Biochemist: How does a nanobody grip a site crowded with both acidic and basic side chains, where polar groups need new partners to replace the water they lose? The target is a beta-galactosidase from Pentapetalae, possibly a single domain of it.

Target sequence: MQASGKVDKPLRPRAHLSCAPGQKITSIKFASFGTPEGVCGSFQQGSCHARHSYDAFEKNCVGQESCSVSVTPENFGGDPCRNVLKKLSVEAICS

Starting nanobody: QVQLVESGGGLVQPGGSLRLSCAASRSISSFYSMGWYRQAPGKERESVASHYRSGRTDYADSVKGRFTISRDNAKNTVYLQMNSLKPEDTAVYYCTTSNLGSSEYSWGQGTQVTVSS

In silico complex, binder last:
């Protein structure tokens, strides 16, 4: 079971991930704040990727049934590329 | 709540070196990460270097090879050795920590580093 989230034009939103009842997030399969491409199951980094994207979700979500992470450039290590519309793609593995 | 106190900033010429220190009010061995962010005038804060509980380190591309992060668990202190400093390294440098289960960082008050002829 996978969980994913995507945020375009964030106005300080939160990304929410959750697993089915009885399951927990066991790993972060993909996380990129910047210009990720693709859809759930086939996400890829683009040319703009915040260095701490995985860490932000790993520390908040692994071991949890659900989690909520503030989507701010600071939480992901800073703005990875100025003057570019940023979005977030994240995918976790539940089991 | 942890308190973080930075020191070691100052004025230095291009090519010079500084060593920043960050003393934590409690044990640093349990944090998910400790590290340094910087904020230059008119810019947002950005991560410069991080030291993770696992022992992994991470650096911004602009400082790789020049900056080294280290920690001393016995002194609850994290260091940033900054060599070959450039004018673009001028910023306020903040010590940060993060913990499992939280999206929030703890921040020090910052220490000014100025690289100028």
């Amino acid at each position: 079971m996978q969980a994913s989230g995507k945020v375009d034009k964030p106005l300080r939103p939160r990304a929410h991930l959750s697993c089915a009842p009885g399951q927990k997030i066991t790993s972060i399969k993909f996380a990129s704040f910047g210009t990720p491409e693709g859809v759930c199951g086939s996400f890829q980094q683009g040319s703009c990727h915040a260095r701490h994207s995985y860490d932000a979700f790993e520390k908040n979500c692994v071991g949890q049934e659900s989690c909520s992470v503030s989507v701010t450039p600071e939480n992901f290590g800073g703005d990875p590329c100025r003057n570019v519309l940023k979005k977030l793609s994240v995918e976790a593995i539940c089991s | 709540q942890v308190q973080l106190v930075e020191s070691g900033g100052g004025l230095v010429q291009p090519g010079g070196s500084l060593r920043l220190s960050c003393a934590a009010s409690r044990s640093i061995s349990s944090f998910y990460s400790m590290g340094w962010y910087r904020q230059a005038p008119g810019k947002e804060r950005e991560s410069v270097a991080s030291h993770y509980r696992s022992g992994r380190t991470d650096y911004a591309d602009s400082v790789k090879g020049r900056f080294t992060i280290s920690r001393d668990n016995a002194k609850n202190t994290v260091y940033l050795q900054m060599n070959s400093l450039k004018p673009e390294d001028t910023a306020v440098y903040y010590c940060t920590t993060s913990n499992l289960g939280s999206s929030e960082y703890s921040w020090g008050q910052g220490t000014q580093v100025t690289v100028s002829s």

Structural biologist: The structures and binding effects here all come from computation, not measurement. Numbering runs sequentially along each chain, without an antibody scheme. Each candidate changes the parent sequence, meaning the best binder so far.

Biochemist: In CDR3, Ser103 rests against target Val69, and its backbone hydrogen-bonds to target Asn60. Does aspartate in place of Ser103 make the binder less effective?

Structural biologist: Yes, far less, by prediction. No reliable binding arrangement emerges, and the contacts don't explain why.

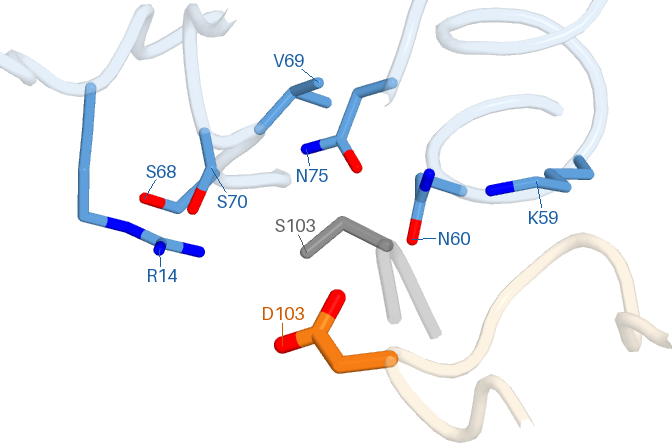
Aspartate (orange) in place of Ser103 (gray), overlaid on the parent's pose, with target residues including Arg14, Asn60 and Val69 in blue. These views use one predicted model apiece and draw its polar contacts as dashes; the description keeps to bonds found in a majority of the models.

Biochemist: In CDR2, Asp58 forms a salt bridge with target Arg51 and a hydrogen bond with target His52, while Tyr59 grazes that arginine. How does binding shift with tyrosine in place of Asp58 and tryptophan in place of Tyr59?

Structural biologist: It is predicted to fall sharply, with no convincing complex. Losing the charge pair may matter, but the changes aren't separated.

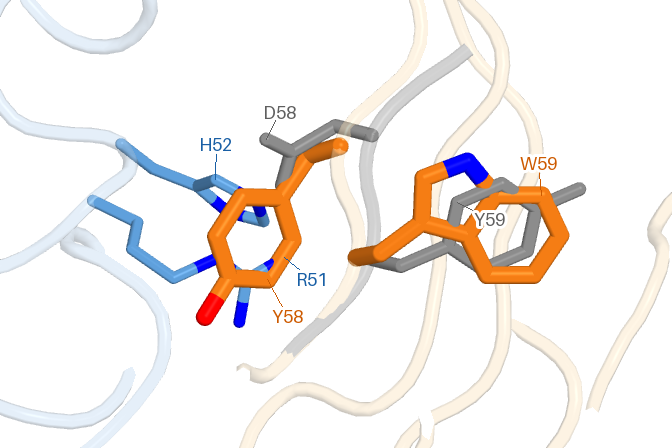
Tyrosine in place of Asp58 and tryptophan in place of Tyr59, overlaid near target Arg51 and His52.

Biochemist: Tyr32 in CDR1 hydrogen-bonds to target Asp55 and Glu58 and lies against target Lys59. Arg56 in CDR2 pairs with the same aspartate. How is binding affected by tryptophan in place of Tyr32 and glutamine in place of Arg56?

Structural biologist: Very negatively in the model, which cannot place the binder reliably. Removing both a hydroxyl and a positive charge probably leaves that acidic patch poorly matched.

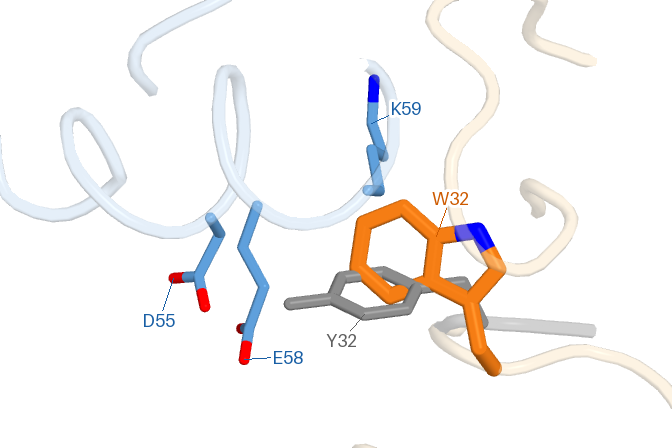
Tryptophan in place of Tyr32, overlaid near target Asp55, Glu58 and Lys59.

Biochemist: Tyr105 in CDR3 leans on target Asn75 and hydrogen-bonds to its backbone. Does methionine in place of Tyr105 weaken binding?

Structural biologist: No, predicted binding improves, and this becomes the parent sequence. Methionine only brushes target Lys59 and Glu74, so its contacts don't explain the gain. Perhaps a slimmer, flexible side chain lets the loop settle.

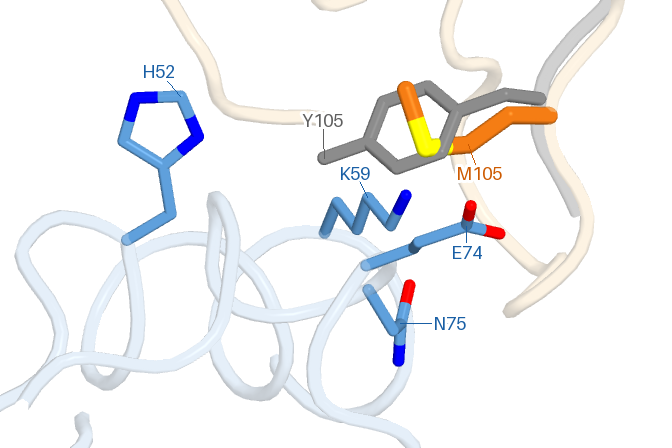
Methionine in place of Tyr105, near target Lys59, Glu74 and Asn75.

Biochemist: Tyr32 bonds to target Asp55 and Glu58, and Asp58 to target Arg51 and His52. How does binding shift with aspartate in place of Tyr32 and tyrosine in place of Asp58?

Structural biologist: Steeply downward, as computed, with no dependable pose. Plausibly the new aspartate repels the target's acids, while the tyrosine cannot sustain the salt bridge.

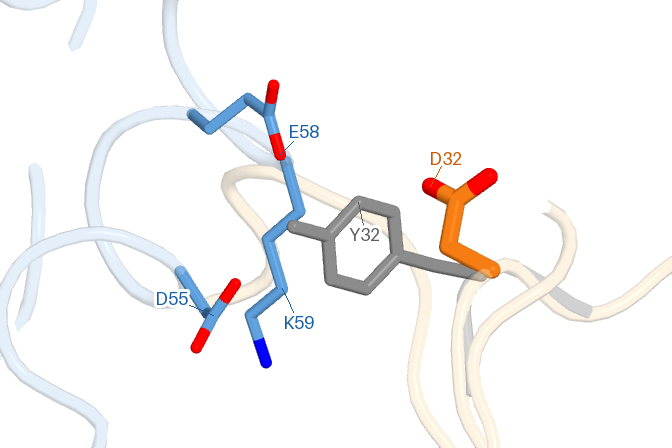
Aspartate in place of Tyr32, overlaid near target Asp55, Glu58 and Lys59.

Biochemist: Tyr32 also nestles against target Asp55, Glu58 and Lys59. How is binding affected by serine in place of Tyr32, alone?

Structural biologist: The prediction is much worse, and the placement uncertain. Serine keeps a hydroxyl but likely lacks the ring's reach and packing surface.

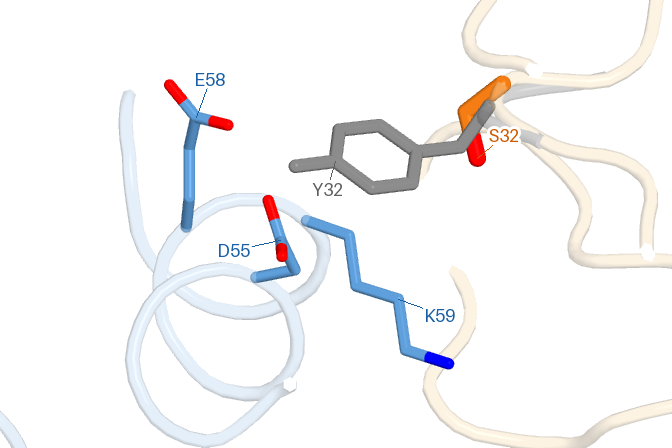
Serine in place of Tyr32, overlaid near target Asp55, Glu58 and Lys59.

Biochemist: Ser98 in CDR3 hydrogen-bonds to target Lys59. Does tyrosine in place of Ser98 make the binder less effective?

Structural biologist: Yes, far less in the model, which finds no trustworthy fit. The ring may be too large for the space beside that lysine.

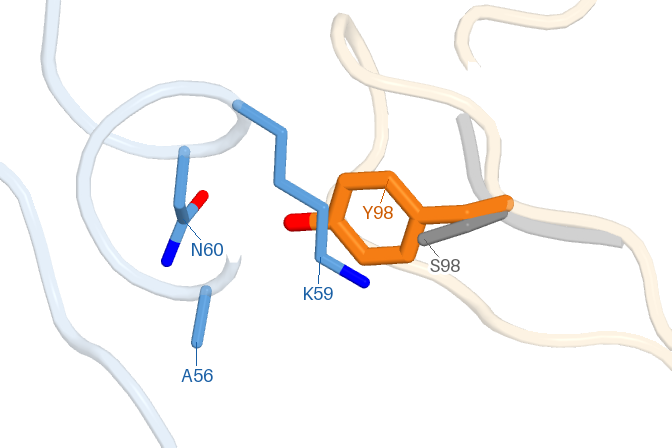
Tyrosine in place of Ser98, overlaid near target Ala56, Lys59 and Asn60.

Biochemist: Arg56 pairs with target Asp55, and Leu100 in CDR3 skims target Lys59. How does binding shift, if at all, with glutamate in place of Arg56 and isoleucine in place of Leu100?

Structural biologist: Expected binding drops greatly, with no credible complex. I suspect the charge reversal facing the aspartate, though isoleucine could contribute.

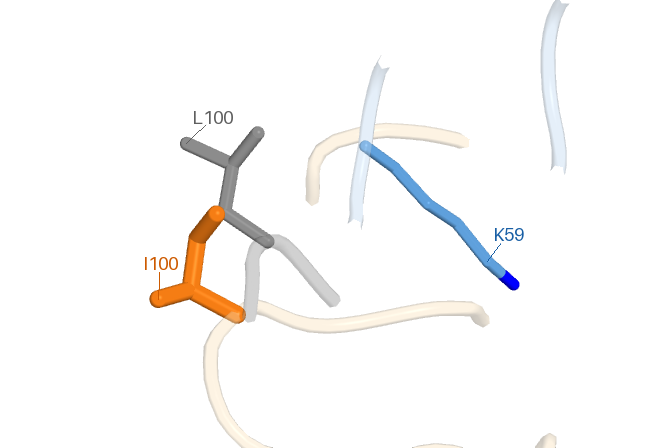
Isoleucine in place of Leu100, overlaid near target Lys59.

Biochemist: Asp58 engages target Arg51 and His52. How is binding affected by histidine in place of Asp58?

Structural biologist: Very negatively, by prediction, leaving no reliable pose. Histidine can hydrogen-bond but lacks the negative charge, which suggests that the salt bridge matters.

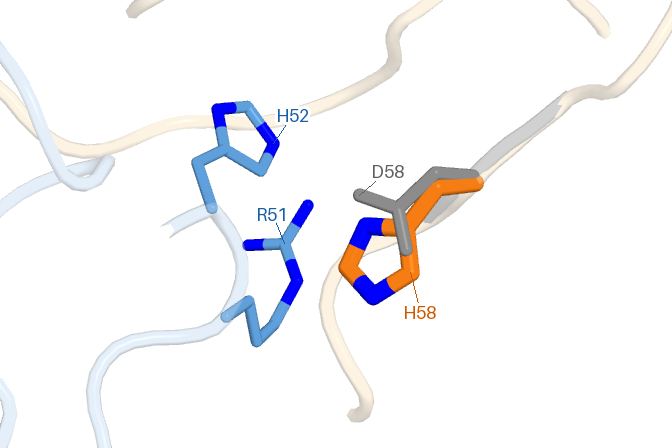
Histidine in place of Asp58, overlaid near target Arg51 and His52.

Biochemist: In CDR3, Asn99 lightly touches target Lys59, and Met105 brushes target Lys59 and Glu74. Do glutamate in place of Asn99 and arginine in place of Met105 weaken binding?

Structural biologist: Yes, modelled binding is far weaker, without a convincing arrangement. The charges look complementary, but perhaps cannot pair closely enough to repay the cost of shedding water.

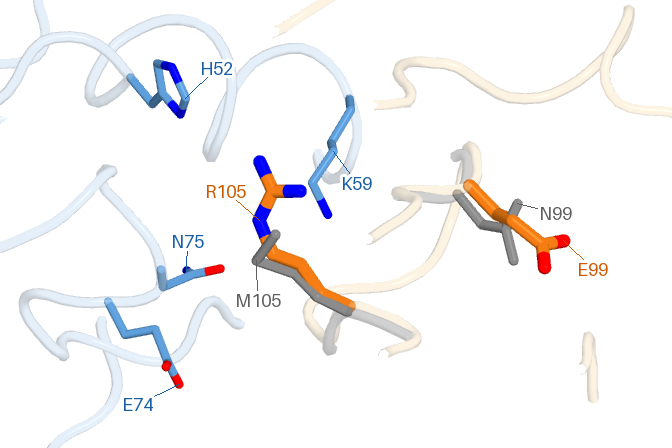
Arginine in place of Met105 and glutamate in place of Asn99, near target Lys59, Glu74 and Asn75.

Biochemist: Ser103 now makes only glancing contacts, including with target Arg14, Asn60 and Ser70. How does binding shift with aspartate in place of Ser103 in this parent sequence?

Structural biologist: Upward, by prediction, and the change is kept. Asp103 forms a salt bridge with target Arg14 and hydrogen-bonds to the side chain and backbone of target Ser70, while its own backbone bonds to target Asn60. The same change fares badly alongside Tyr105, so Met105 may let the loop reach these partners.

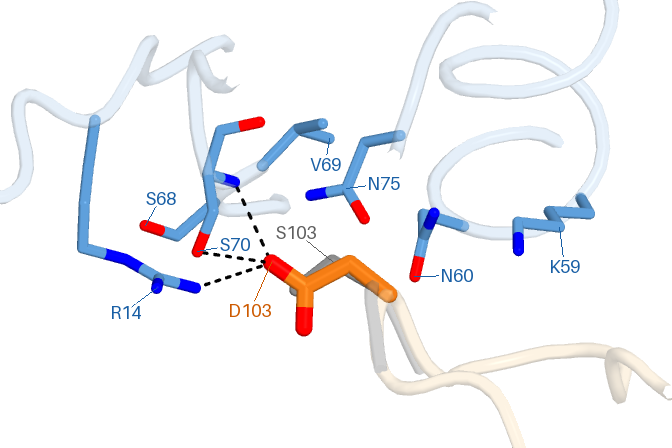
Aspartate in place of Ser103, near target Arg14, Asn60 and Ser70.

Biochemist: Tyr32 still bonds to target Asp55 and Glu58, and the backbone of Ser102 in CDR3 to target Asn60. How is binding affected by tryptophan in place of Tyr32 and aspartate in place of Ser102?

Structural biologist: It is computed to suffer heavily, with no dependable placement. Tryptophan's bulk and missing hydroxyl are plausible causes, but the aspartate may share the blame.

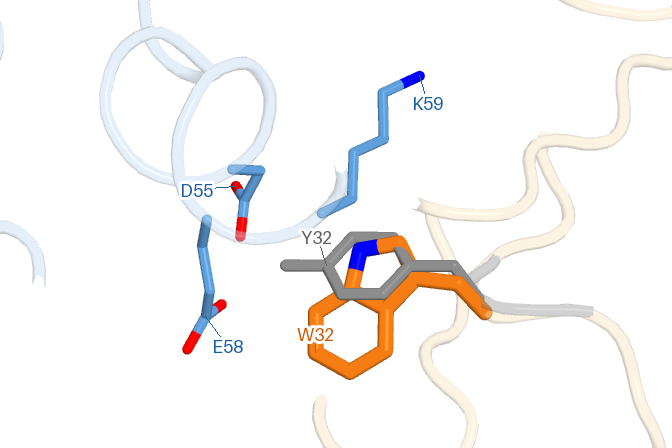
Tryptophan in place of Tyr32, overlaid near target Asp55, Glu58 and Lys59.

Biochemist: Tyr59 grazes target Arg51, and Leu100 rests on target Lys59. Do glutamine in place of Tyr59 and tyrosine in place of Leu100 make the binder less effective?

Structural biologist: No, more effective in the model, and both join the parent sequence. Each only skims the same neighbour, so the benefit may be indirect. Binder Ser50 replaces Asp58 in bonding to target His52, and binder Trp107 settles against target Glu74. On the other hand, Asp58 nears the like-charged target Asp55, and Asp103 loses its backbone bond to target Asn60. Neither change can take sole credit.

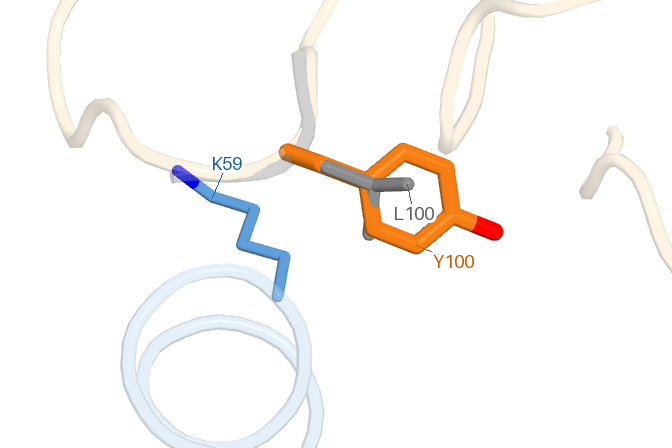
Tyrosine in place of Leu100, near target Lys59.

Biochemist: Asn99 just reaches target Lys59. How does binding shift with alanine in place of Asn99?

Structural biologist: Predicted binding hardly shifts, so the parent sequence stays. Alanine makes the same faint contact, suggesting that the amide adds little.

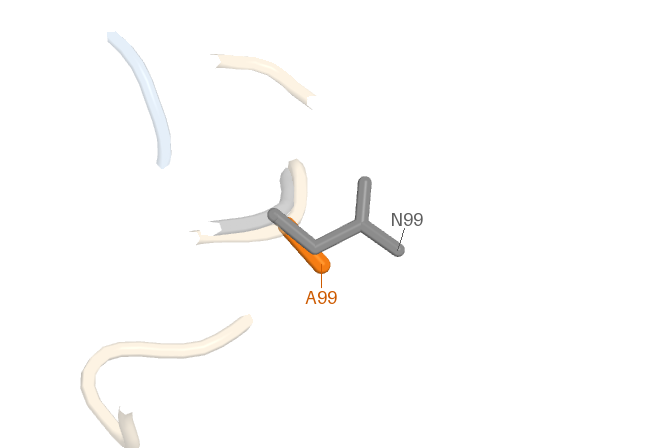
Alanine in place of Asn99, with no target residue close enough to draw.

Biochemist: Tyr52 in CDR2 presses against target Asp55 and hydrogen-bonds to it, while Ser102's backbone bonds to target Lys59 and Asn60. How is binding affected by phenylalanine in place of Tyr52 and alanine in place of Ser102?

Structural biologist: Negatively, by prediction. Alanine keeps the backbone bonds, whereas phenylalanine keeps the packing but loses the hydrogen bond. Elsewhere, binder Asp58 and Asp103 gain hydrogen bonds, but Tyr32 loses some packing and framework Arg45 loses its salt bridge to target Glu74. The missing tyrosine hydroxyl is a likely contributor.

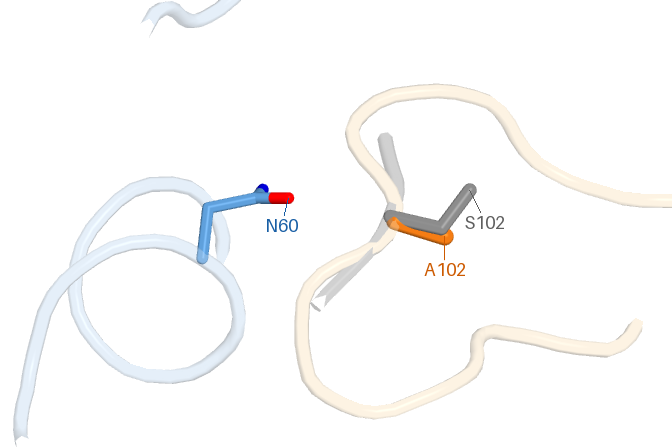
Alanine in place of Ser102, near target Asn60.

Biochemist: Gly101 in CDR3 hydrogen-bonds to target Lys59, backbone to backbone. Does lysine in place of Gly101 weaken binding?

Structural biologist: Yes, severely in the prediction, which yields no reliable complex. Such a close approach may need glycine's small size or unusual backbone freedom.

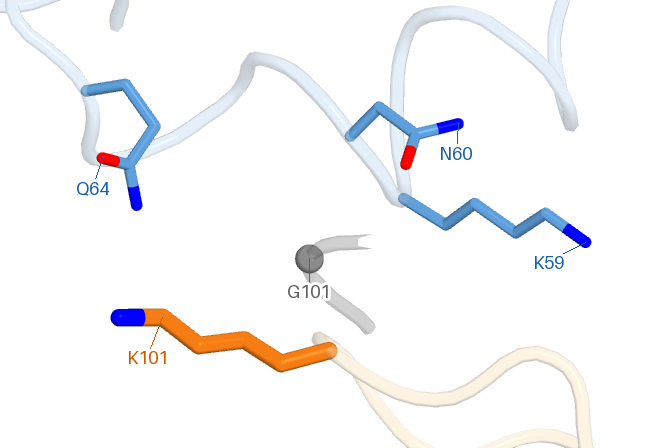
Lysine in place of Gly101, near target Lys59, Asn60 and Gln64.

Biochemist: Asn99 brushes target Lys59, and Ser102's backbone holds target Lys59 and Asn60. How does binding shift with alanine in place of both Asn99 and Ser102?

Structural biologist: It stays about level, as computed, and the parent sequence stands. The backbone bonds persist, Ala99 grazes both target residues, and Asp103 gains packing against target Ser70. That points toward phenylalanine as the trouble in the earlier pairing with Ala102.

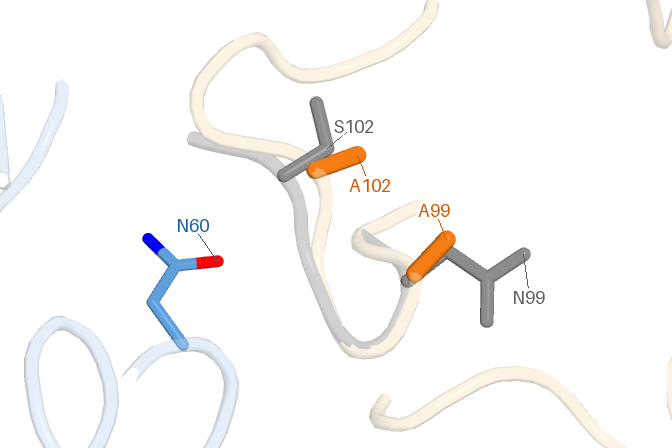
Alanine in place of both Ser102 and Asn99, with target Asn60.

Biochemist: Arg56 pairs with target Asp55, and Gly101 bonds to the backbone of target Lys59. How is binding affected by glutamate in place of Arg56 and threonine in place of Gly101?

Structural biologist: Very negatively in the model, with no credible pose. Charge repulsion, a crowded loop or both could be responsible.

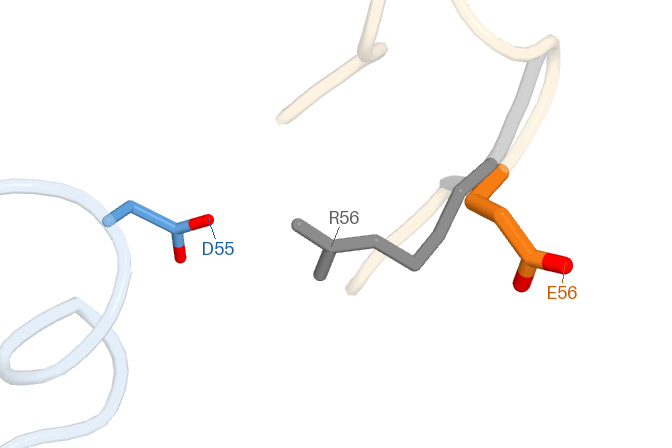
Glutamate in place of Arg56, overlaid near target Asp55.

Biochemist: Tyr32 and Tyr52 both hydrogen-bond to target Asp55, and Tyr32 also to target Glu58. Do histidine in place of Tyr32 and lysine in place of Tyr52 make the binder less effective?

Structural biologist: Yes, far less, by prediction. Histidine lies against target Asp55 and Lys59 without the hydrogen bonds. Lysine forms a salt bridge to that aspartate, but binder Arg56 loses its own, and Ser50 loses its bond to target His52. The new charge pair seems a poor exchange for that network.

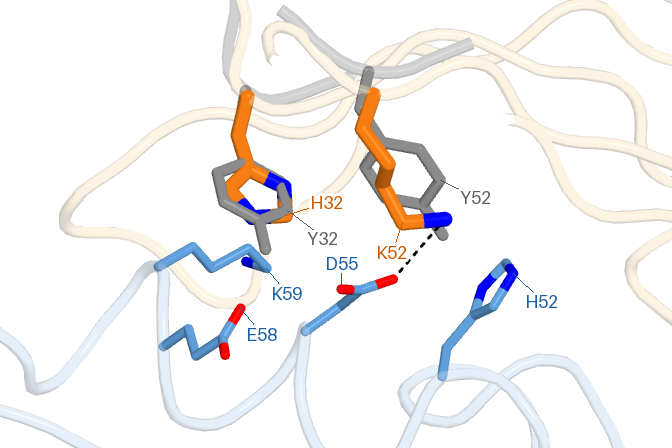
Histidine in place of Tyr32 and lysine in place of Tyr52, near target His52, Asp55, Glu58 and Lys59.

Biochemist: Which design comes out best overall?

Structural biologist: The one with glutamine in place of Tyr59, tyrosine in place of Leu100, aspartate in place of Ser103 and methionine in place of Tyr105. It is predicted to bind far better than the start, with moderate confidence in the modelled interface.

Final nanobody: QVQLVESGGGLVQPGGSLRLSCAASRSISSFYSMGWYRQAPGKERESVASHYRSGRTDQADSVKGRFTISRDNAKNTVYLQMNSLKPEDTAVYYCTTSNYGSDEMSWGQGTQVTVSS

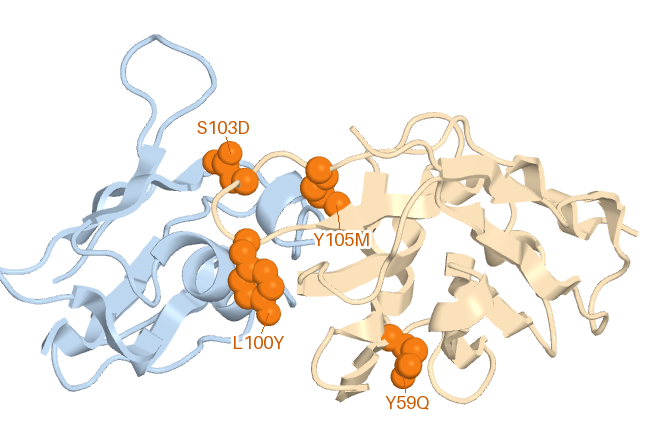
The final complex, with the target pale blue, the binder pale orange and side chains that differ from the start as orange spheres.

Biochemist: So what does this target want from a binder?

Structural biologist: The predictions favor surrounding target Asp55 with hydrogen-bond donors: tyrosines at binder positions 32 and 52, and arginine at 56. They favor aspartate at 58 for target Arg51, and at 103 for target Arg14 and Ser70, though the latter helps with methionine at 105 and hurts with tyrosine there.

Along target Lys59 and Asn60, where backbone bonds do much of the work, they favor small binder residues: serine at 98, glycine at 101, and serine or alanine at 102. Position 99 tolerates alanine, and Gln59 and Tyr100 are supported only as a pair. The binder's framework contributes too, with Tyr37, Arg45 and Trp107 meeting target Glu74, and Ser47 bonding to target Arg51, His52 and Gly77, though no candidate tests those positions.

The predictions argue against replacing the binder's Tyr32, removing or reversing its paired charges, adding bulk at 98 or 101, and adding a charge merely because an opposite one lies nearby.